The target was the stress-response A/B barrel domain-containing protein from Sporothrix.

Target sequence: MTITHVVLLQFKDSADAEGLKAGLEQFLNLTQTCVHPTTQKPYVLSMQGGKDTSIEHFQNGHTHAFVAEFATVEDLEYYVKEDPVHQAFLRDTFPLVEKITTMNFESGKL

Starting nanobody, numbered sequentially along the chain: QVQLQESGGGLVQAGGSLRLSCAASGNPDALRIAGWYRQAPGKEREFVAAILSYGTTIYADSVKGRFTISRDNAKNTVYLQMNSLKPEDTAVYYCASRNEGYWGQGTQVTVSS

A model of the two together, with the target as the first chain:
């Protein structure tokens, strides 16, 4: 079973739209750029995401959502704690972020 | 229900130091992703520093090398050590929780020449 990692983001209203778009394209591209140090292979199985298009307006101020998948808890732990590509992405993006909400789950485990 | 309380602001001469504190209550994880921001009169609020979940720190170019952010998880508190202060550092400084989306009320820092 894979581990699903959900990220909801609220970006500040004054964020530069083109700079934000470029950073978020980098976020989607982490499936290609994040590699394990020992295997040198990509380990982020998928990344989906985009700008909120809710019609019910229950997004609680979040402007974007991203959903990633990992094969193991160990891969997720490396991604969040150590991966230098992910760390560089965080440094570039964080100044624009007002709120972050994350959740992890295995499908079907209730 | 998270509350953020800044302290440690005040008046200081240029070249001096101040240490700001931000204590969180209501949720022991409120400052897992935390930042400091500042707003000078007539200016937009600007980013100063952040500390992320696993200890990565980020600084605005204007304060890099002079300011240090740190966190004490046992006290649910984030600090901003401000050294070599300049008059342009004068602002209201705000603590923020980015994992909860809360702001403190701010603490005034005034740097005189």
């Amino acid at each position: 079973m894979t581990i699903t990692h959900v990220v909801l983001l609220q970006f500040k209203d004054s964020a530069d739209a083109e700079g934000l778009k470029a950073g978020l394209e980098q976020f989607l591209n982490l499936t290609q750029t994040c590699v394990h140090p020992t295997t040198q292979k990509p380990y982020v199985l998928s990344m989906q995401g985009g700008k909120d298009t809710s019609i019910e307006h229950f997004q609680n101020g979040h402007t974007h959502a991203f959903v990633a998948e990992f094969a193991t808890v160990e891969d997720l732990e490396y991604y969040v704690k150590e991966d230098p590509v992910h760390q560089a992405f965080l440094r570039d993006t964080f100044p624009l972020v007002e709120k972050i909400t994350t959740m992890n789950f295995e499908s079907g485990k209730l | 229900q998270v509350q953020l309380q800044e302290s440690g602001g005040g008046l200081v001469q240029a070249g001096g130091s101040l240490r700001l504190s931000c204590a969180a209550s209501g949720n022991p994880d409120a400052l897992r992703i935390a930042g400091w921001y500042r707003q000078a009169p007539g200016k937009e609020r600007e980013f100063v520093a952040a500390i992320l979940s696993y200890g990565t720190t980020i600084y605005a170019d204007s304060v890099k090398g002079r300011f240090t952010i740190s966190r004490d998880n046992a006290k649910n508190t984030v600090y901003l050590q401000m050294n070599s202060l300049k008059p342009e550092d004068t602002a209201v400084y705000y603590c923020a929780s980015r994992n909860e989306g809360y702001w403190g009320q701010g603490t005034q820092v005034t740097v005189s020449s």

Every structure and outcome here reflects a computed view of the interface, not a laboratory measurement.

The first mutant was Y54W/R98L/E100N. In the binder's CDR2, Y54 rested against target V80 and K81. In CDR3, R98 lay against target F94 and E98 and hydrogen-bonded to the backbone of target E98 and I100, while E100 grazed target K99. Together, the mutations improved predicted binding, and this became the working design. W54 and N100 made the same contacts as their predecessors. L98 lost the bond to E98 but kept the packing and the backbone pairing with I100. In the framework, binder Y37 gained a bond to the backbone of target V97, while binder F47 and A50 lost contact with F94. Leucine may have suited the hydrophobic F94 better than arginine did, but no single mutation could be credited.

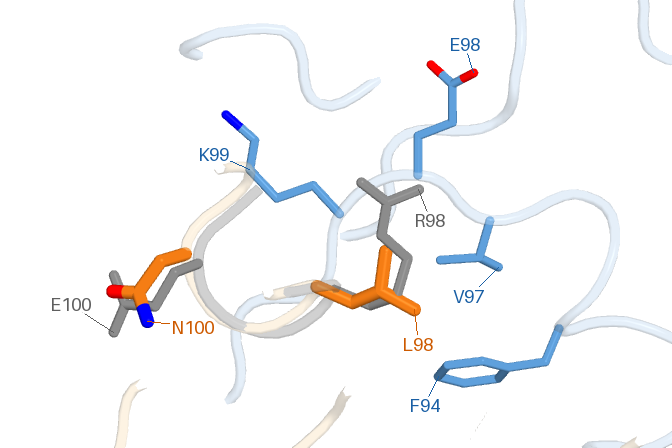
R98L and E100N near target F94, V97, E98 and K99, with old side chains gray, new ones orange and target residues blue. The close-ups each come from a single predicted structure, whose polar contacts are dashed; the text counts only contacts that most of the models share.

N99P changed a CDR3 residue that only brushed target I100. The mutant's predicted affinity was lower than the working design's, so N99 stayed. Proline made only glancing contact with target K99, I100 and T101. Its rigid ring may have strained the loop beside the backbone pairing at binder L98.

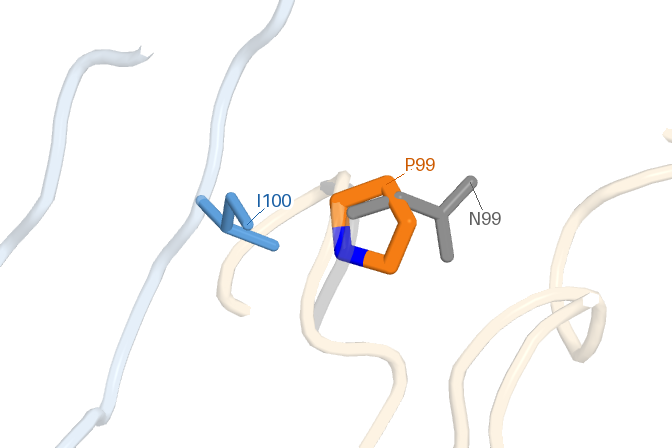
N99P beside target I100.

N99T replaced the same asparagine at the edge of target I100. With it, the prediction showed looser binding, and it was dropped. Threonine merely skimmed target K99 and I100. The contacts did not explain the loss, though both substitutions may have disfavored a loop shape that asparagine allowed.

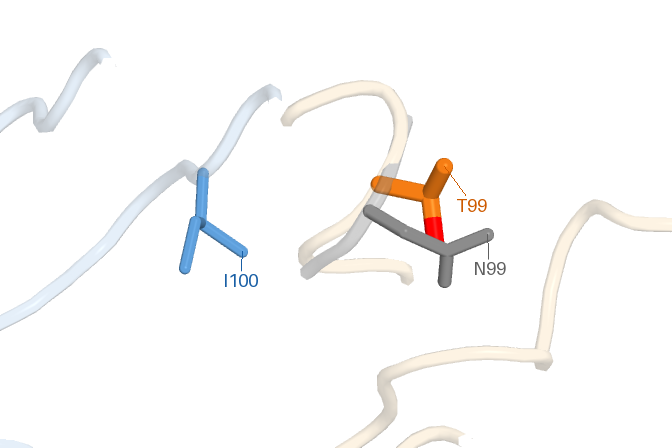
N99T beside target I100.

I58T altered a CDR2 side chain lying across target L90, R91, F94 and P95. It strengthened computed binding and joined the working design. T58 kept only R91 and F94, and binder L52 lost F94. However, binder F47 and A50 regained that ring, and Y37 moved its hydrogen bond from the backbone of target V97 to that of F94. The gain plausibly came from this reseating of the neighbors.

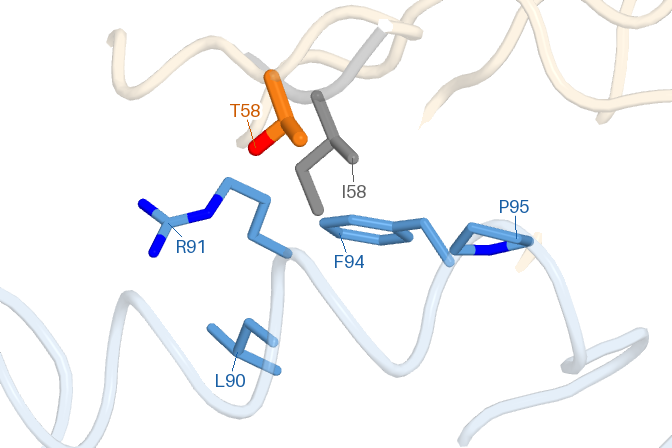
I58T with target L90, R91, F94 and P95.

A50F enlarged a small CDR2 residue that sat directly against target F94. Modelled affinity was far lower than the working design's, and alanine was retained. F50 reached target L90 as well as F94, but binder Y37, F47 and T58 all lost their hold on F94. The added ring probably crowded them away.

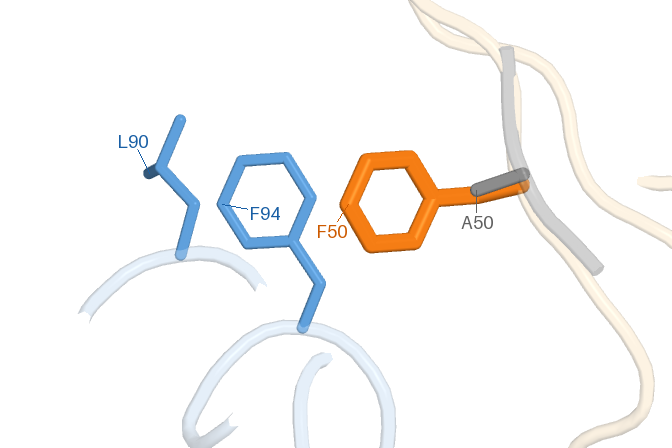
A50F with target L90 and F94.

T56F changed a CDR2 residue that scarcely reached target K81 and Q87. Introducing it gave tighter predicted binding, so it was carried forward. F56 settled against target Q87, L90 and R91, and binder L52 regained target F94. The ring likely covered helix surface that threonine had left open, including the nonpolar stems of the glutamine and arginine.

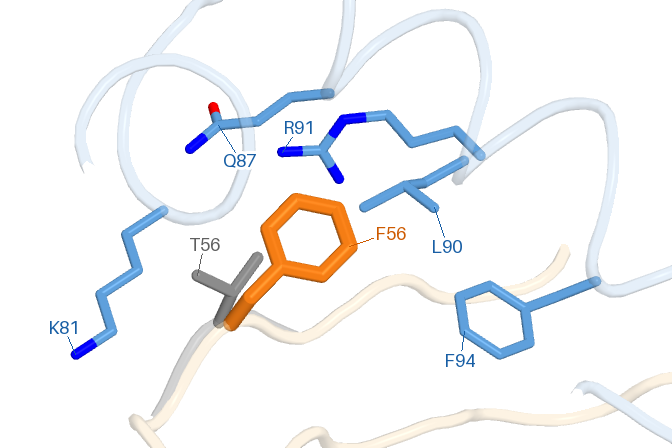
T56F with target K81, Q87, L90, R91 and F94.

G101L added a side chain in CDR3, where glycine lightly touched target E98 and K99. It greatly weakened modelled binding and was discarded. Leucine pressed against both residues, but binder W103 lost its packing with E98, and Y37 lost its bond to target F94. The side chain seemed to act as a wedge, gaining local contacts at the framework's expense.

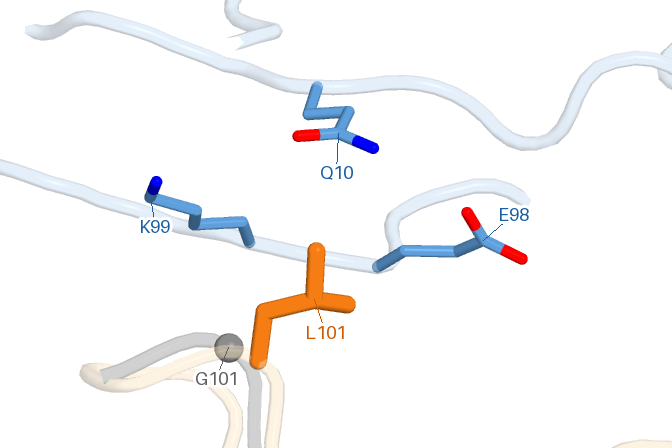
G101L with target Q10, E98 and K99.

I33G/L52I/T58D changed three binder residues that all touched target F94. I33, in CDR1, also met target I100, and T58 met target R91. Computed affinity was far below that of the working design, which stayed as it was. The mutant could not be placed reliably on the target, so there were no new contacts to read. Stripping hydrophobic cover from F94 was a plausible cause, but the mutations could not be separated.

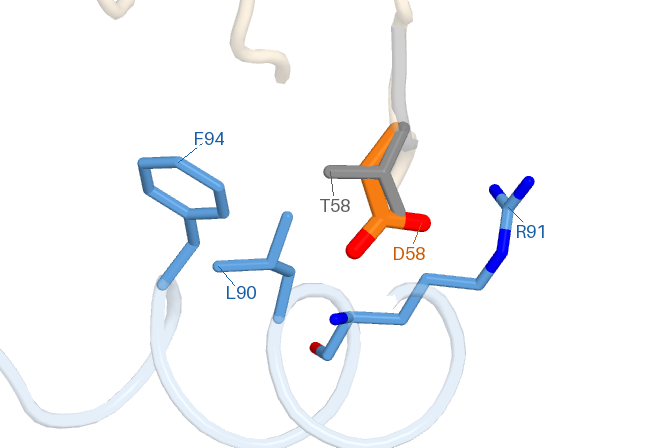
T58D near target L90, R91 and F94, with the mutant laid onto the earlier design's pose.

L98Y replaced the CDR3 leucine that lay against target F94 and E98 and paired its backbone with target I100. With tyrosine there, predicted binding was much looser, so leucine remained. Y98 kept those contacts and added target V97, while binder L52 and W54 reached target L90. Yet binder W103 left E98, and the Y37 bond shifted from F94 to V97. The larger ring may have pushed the binder into a poorer fit.

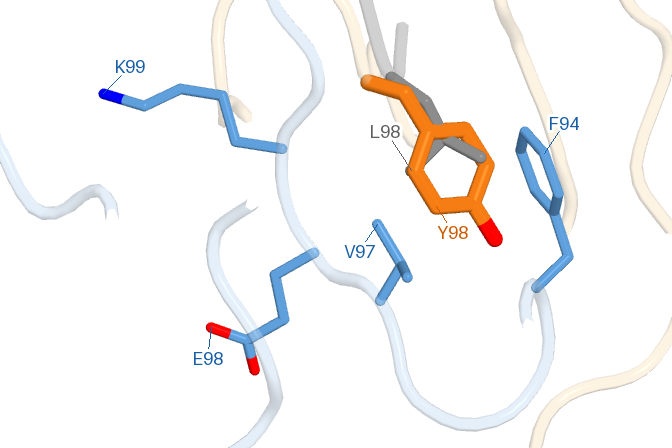
L98Y with target F94, V97, E98 and K99.

T57R changed a CDR2 residue in marginal contact with target R91. It had essentially no effect on predicted binding and was not adopted. Arginine found no stable partner on the target, suggesting that it pointed toward solvent.

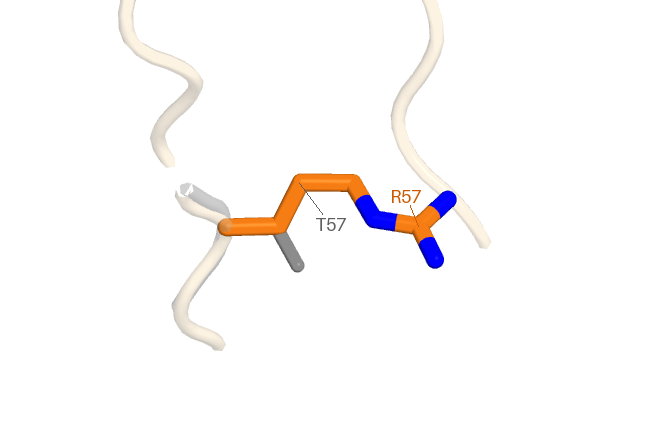
T57R, with no target residue close enough to draw.

T57I/L98N changed both the threonine near target R91 and the leucine against target F94 and E98. The mutant's expected affinity was lower than the working design's, and neither mutation was kept. I57 made no lasting contact. N98 retained F94 and the I100 pairing but traded packing against E98 for a bond to its backbone. Binder T58 lost R91 and F94, and Y37 switched to target V97. Since position 57 had tolerated arginine, the polar N98 was the likelier cause, although it was not tested alone.

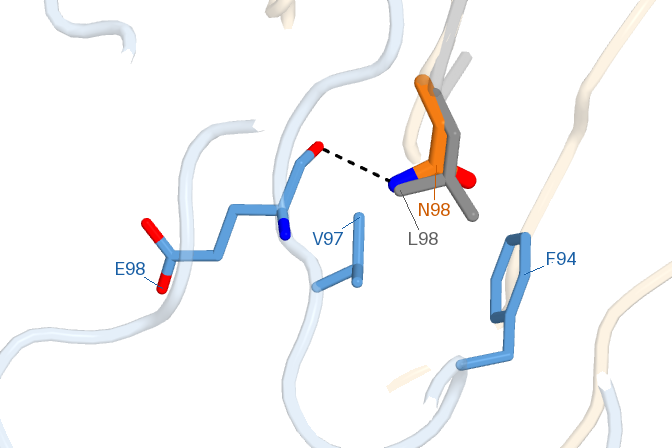
L98N with target F94, V97 and E98.

W54Y restored the original residue where tryptophan rested on target V80 and K81. On this reversal, modelled binding held about steady, and W54 stayed. Tyrosine covered the same residues and added a hydrogen bond to the V80 backbone. Either ring apparently served, hinting that the first mutant's gain had come from its CDR3 mutations.

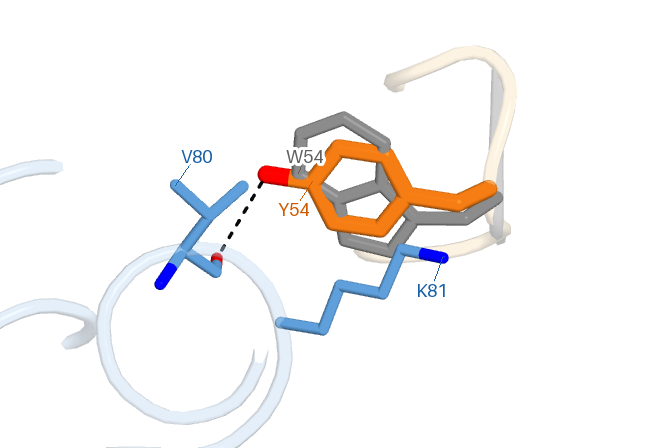
W54Y with target V80 and K81.

A50I put a branched side chain in place of the alanine against target F94. It weakened predicted binding and was set aside. I50 still touched F94, and binder F56 now reached it, but I33, Y37 and F47 lost their contacts with it. As with A50F, extra bulk seemed to displace the neighbors.

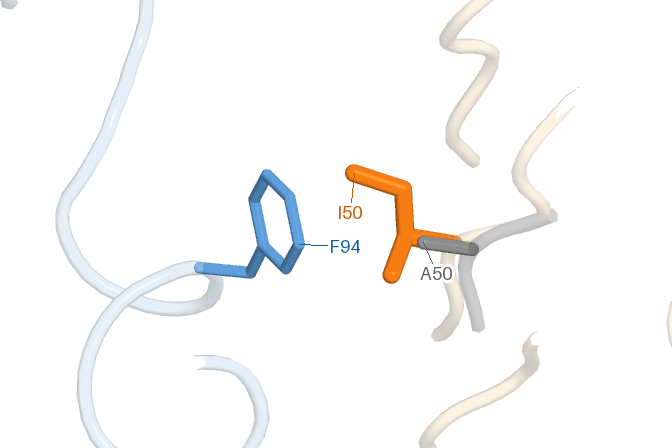
A50I beside target F94.

G101S made a small addition to the CDR3 glycine skirting target E98 and K99. Compared with the working design, its computed affinity was lower, so glycine was kept. Serine leaned on K99, but binder W103 again lost E98, and Y37 lost its bond to target F94. Even a small side chain appeared to intrude here.

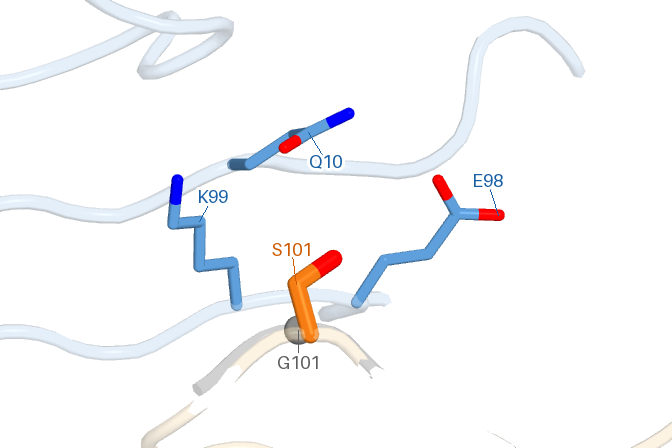
G101S with target Q10, E98 and K99.

F56T/T58F swapped two CDR2 residues. F56 had covered target Q87, L90 and R91, while T58 touched target R91 and F94. The swap gave tighter predicted binding and became the working design. F58 spanned all four target residues, and T56 again only grazed target K81 and Q87. Binder L52 lost F94, while framework E44 gained a salt bridge to target K12. The ring was probably better placed at 58, where it could cover the same patch and reach F94 too.

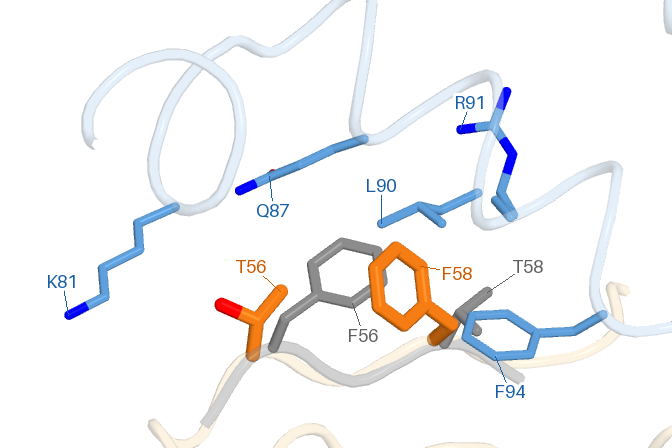
F56T and T58F with target K81, Q87, L90, R91 and F94.

F58L/G101Y replaced the ring spanning target Q87, L90, R91 and F94, along with the glycine beside target E98 and K99. The pair sharply weakened computed binding and was rejected. L58 lost Q87, while Y101 lay against K99 and bonded to the backbone of target I100. Binder Y37, E44 and W103 lost their respective partners, target F94, K12 and E98. The Y37 and W103 losses echoed the other G101 mutants, pointing toward G101Y, though F58L may have contributed.

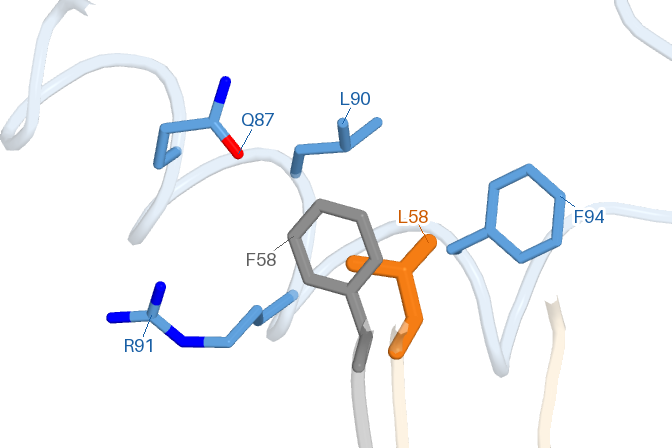
F58L with target Q87, L90, R91 and F94.

The best design overall came from the F56T/T58F swap and differed from the start by Y54W/I58F/R98L/E100N. Its interface was modelled with confidence, and its predicted binding was far better than the starting nanobody's.

Final sequence: QVQLQESGGGLVQAGGSLRLSCAASGNPDALRIAGWYRQAPGKEREFVAAILSWGTTFYADSVKGRFTISRDNAKNTVYLQMNSLKPEDTAVYYCASLNNGYWGQGTQVTVSS

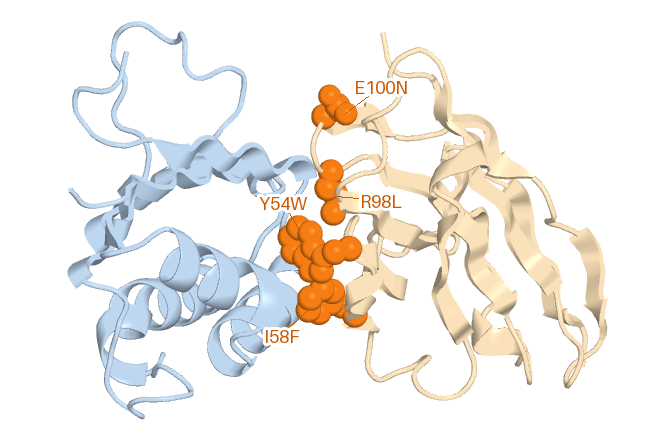
The final complex, with the target pale blue, the binder pale orange and side chains that differ from the start as orange spheres.

The predictions favored a binder that enclosed target F94 with well-fitted hydrophobic side chains: I33, F47, a small A50, an aromatic F58 that also covered the adjoining helix, and a medium-sized L98 whose backbone paired with the target strand at I100. Either tryptophan or tyrosine at binder position 54 suited target V80 and K81, and position 57 seemed to matter little. The framework also took part, with Y37 bonding to the F94 backbone, E44 and R45 forming salt bridges to target K12 and E98, and W103 resting on E98.

The predictions disfavored added bulk at binder position 50, tyrosine and probably asparagine at 98, proline or threonine in place of N99, and every side chain tried in place of G101. New contacts at those positions did not appear to compensate for disturbing the fit around target F94 and E98.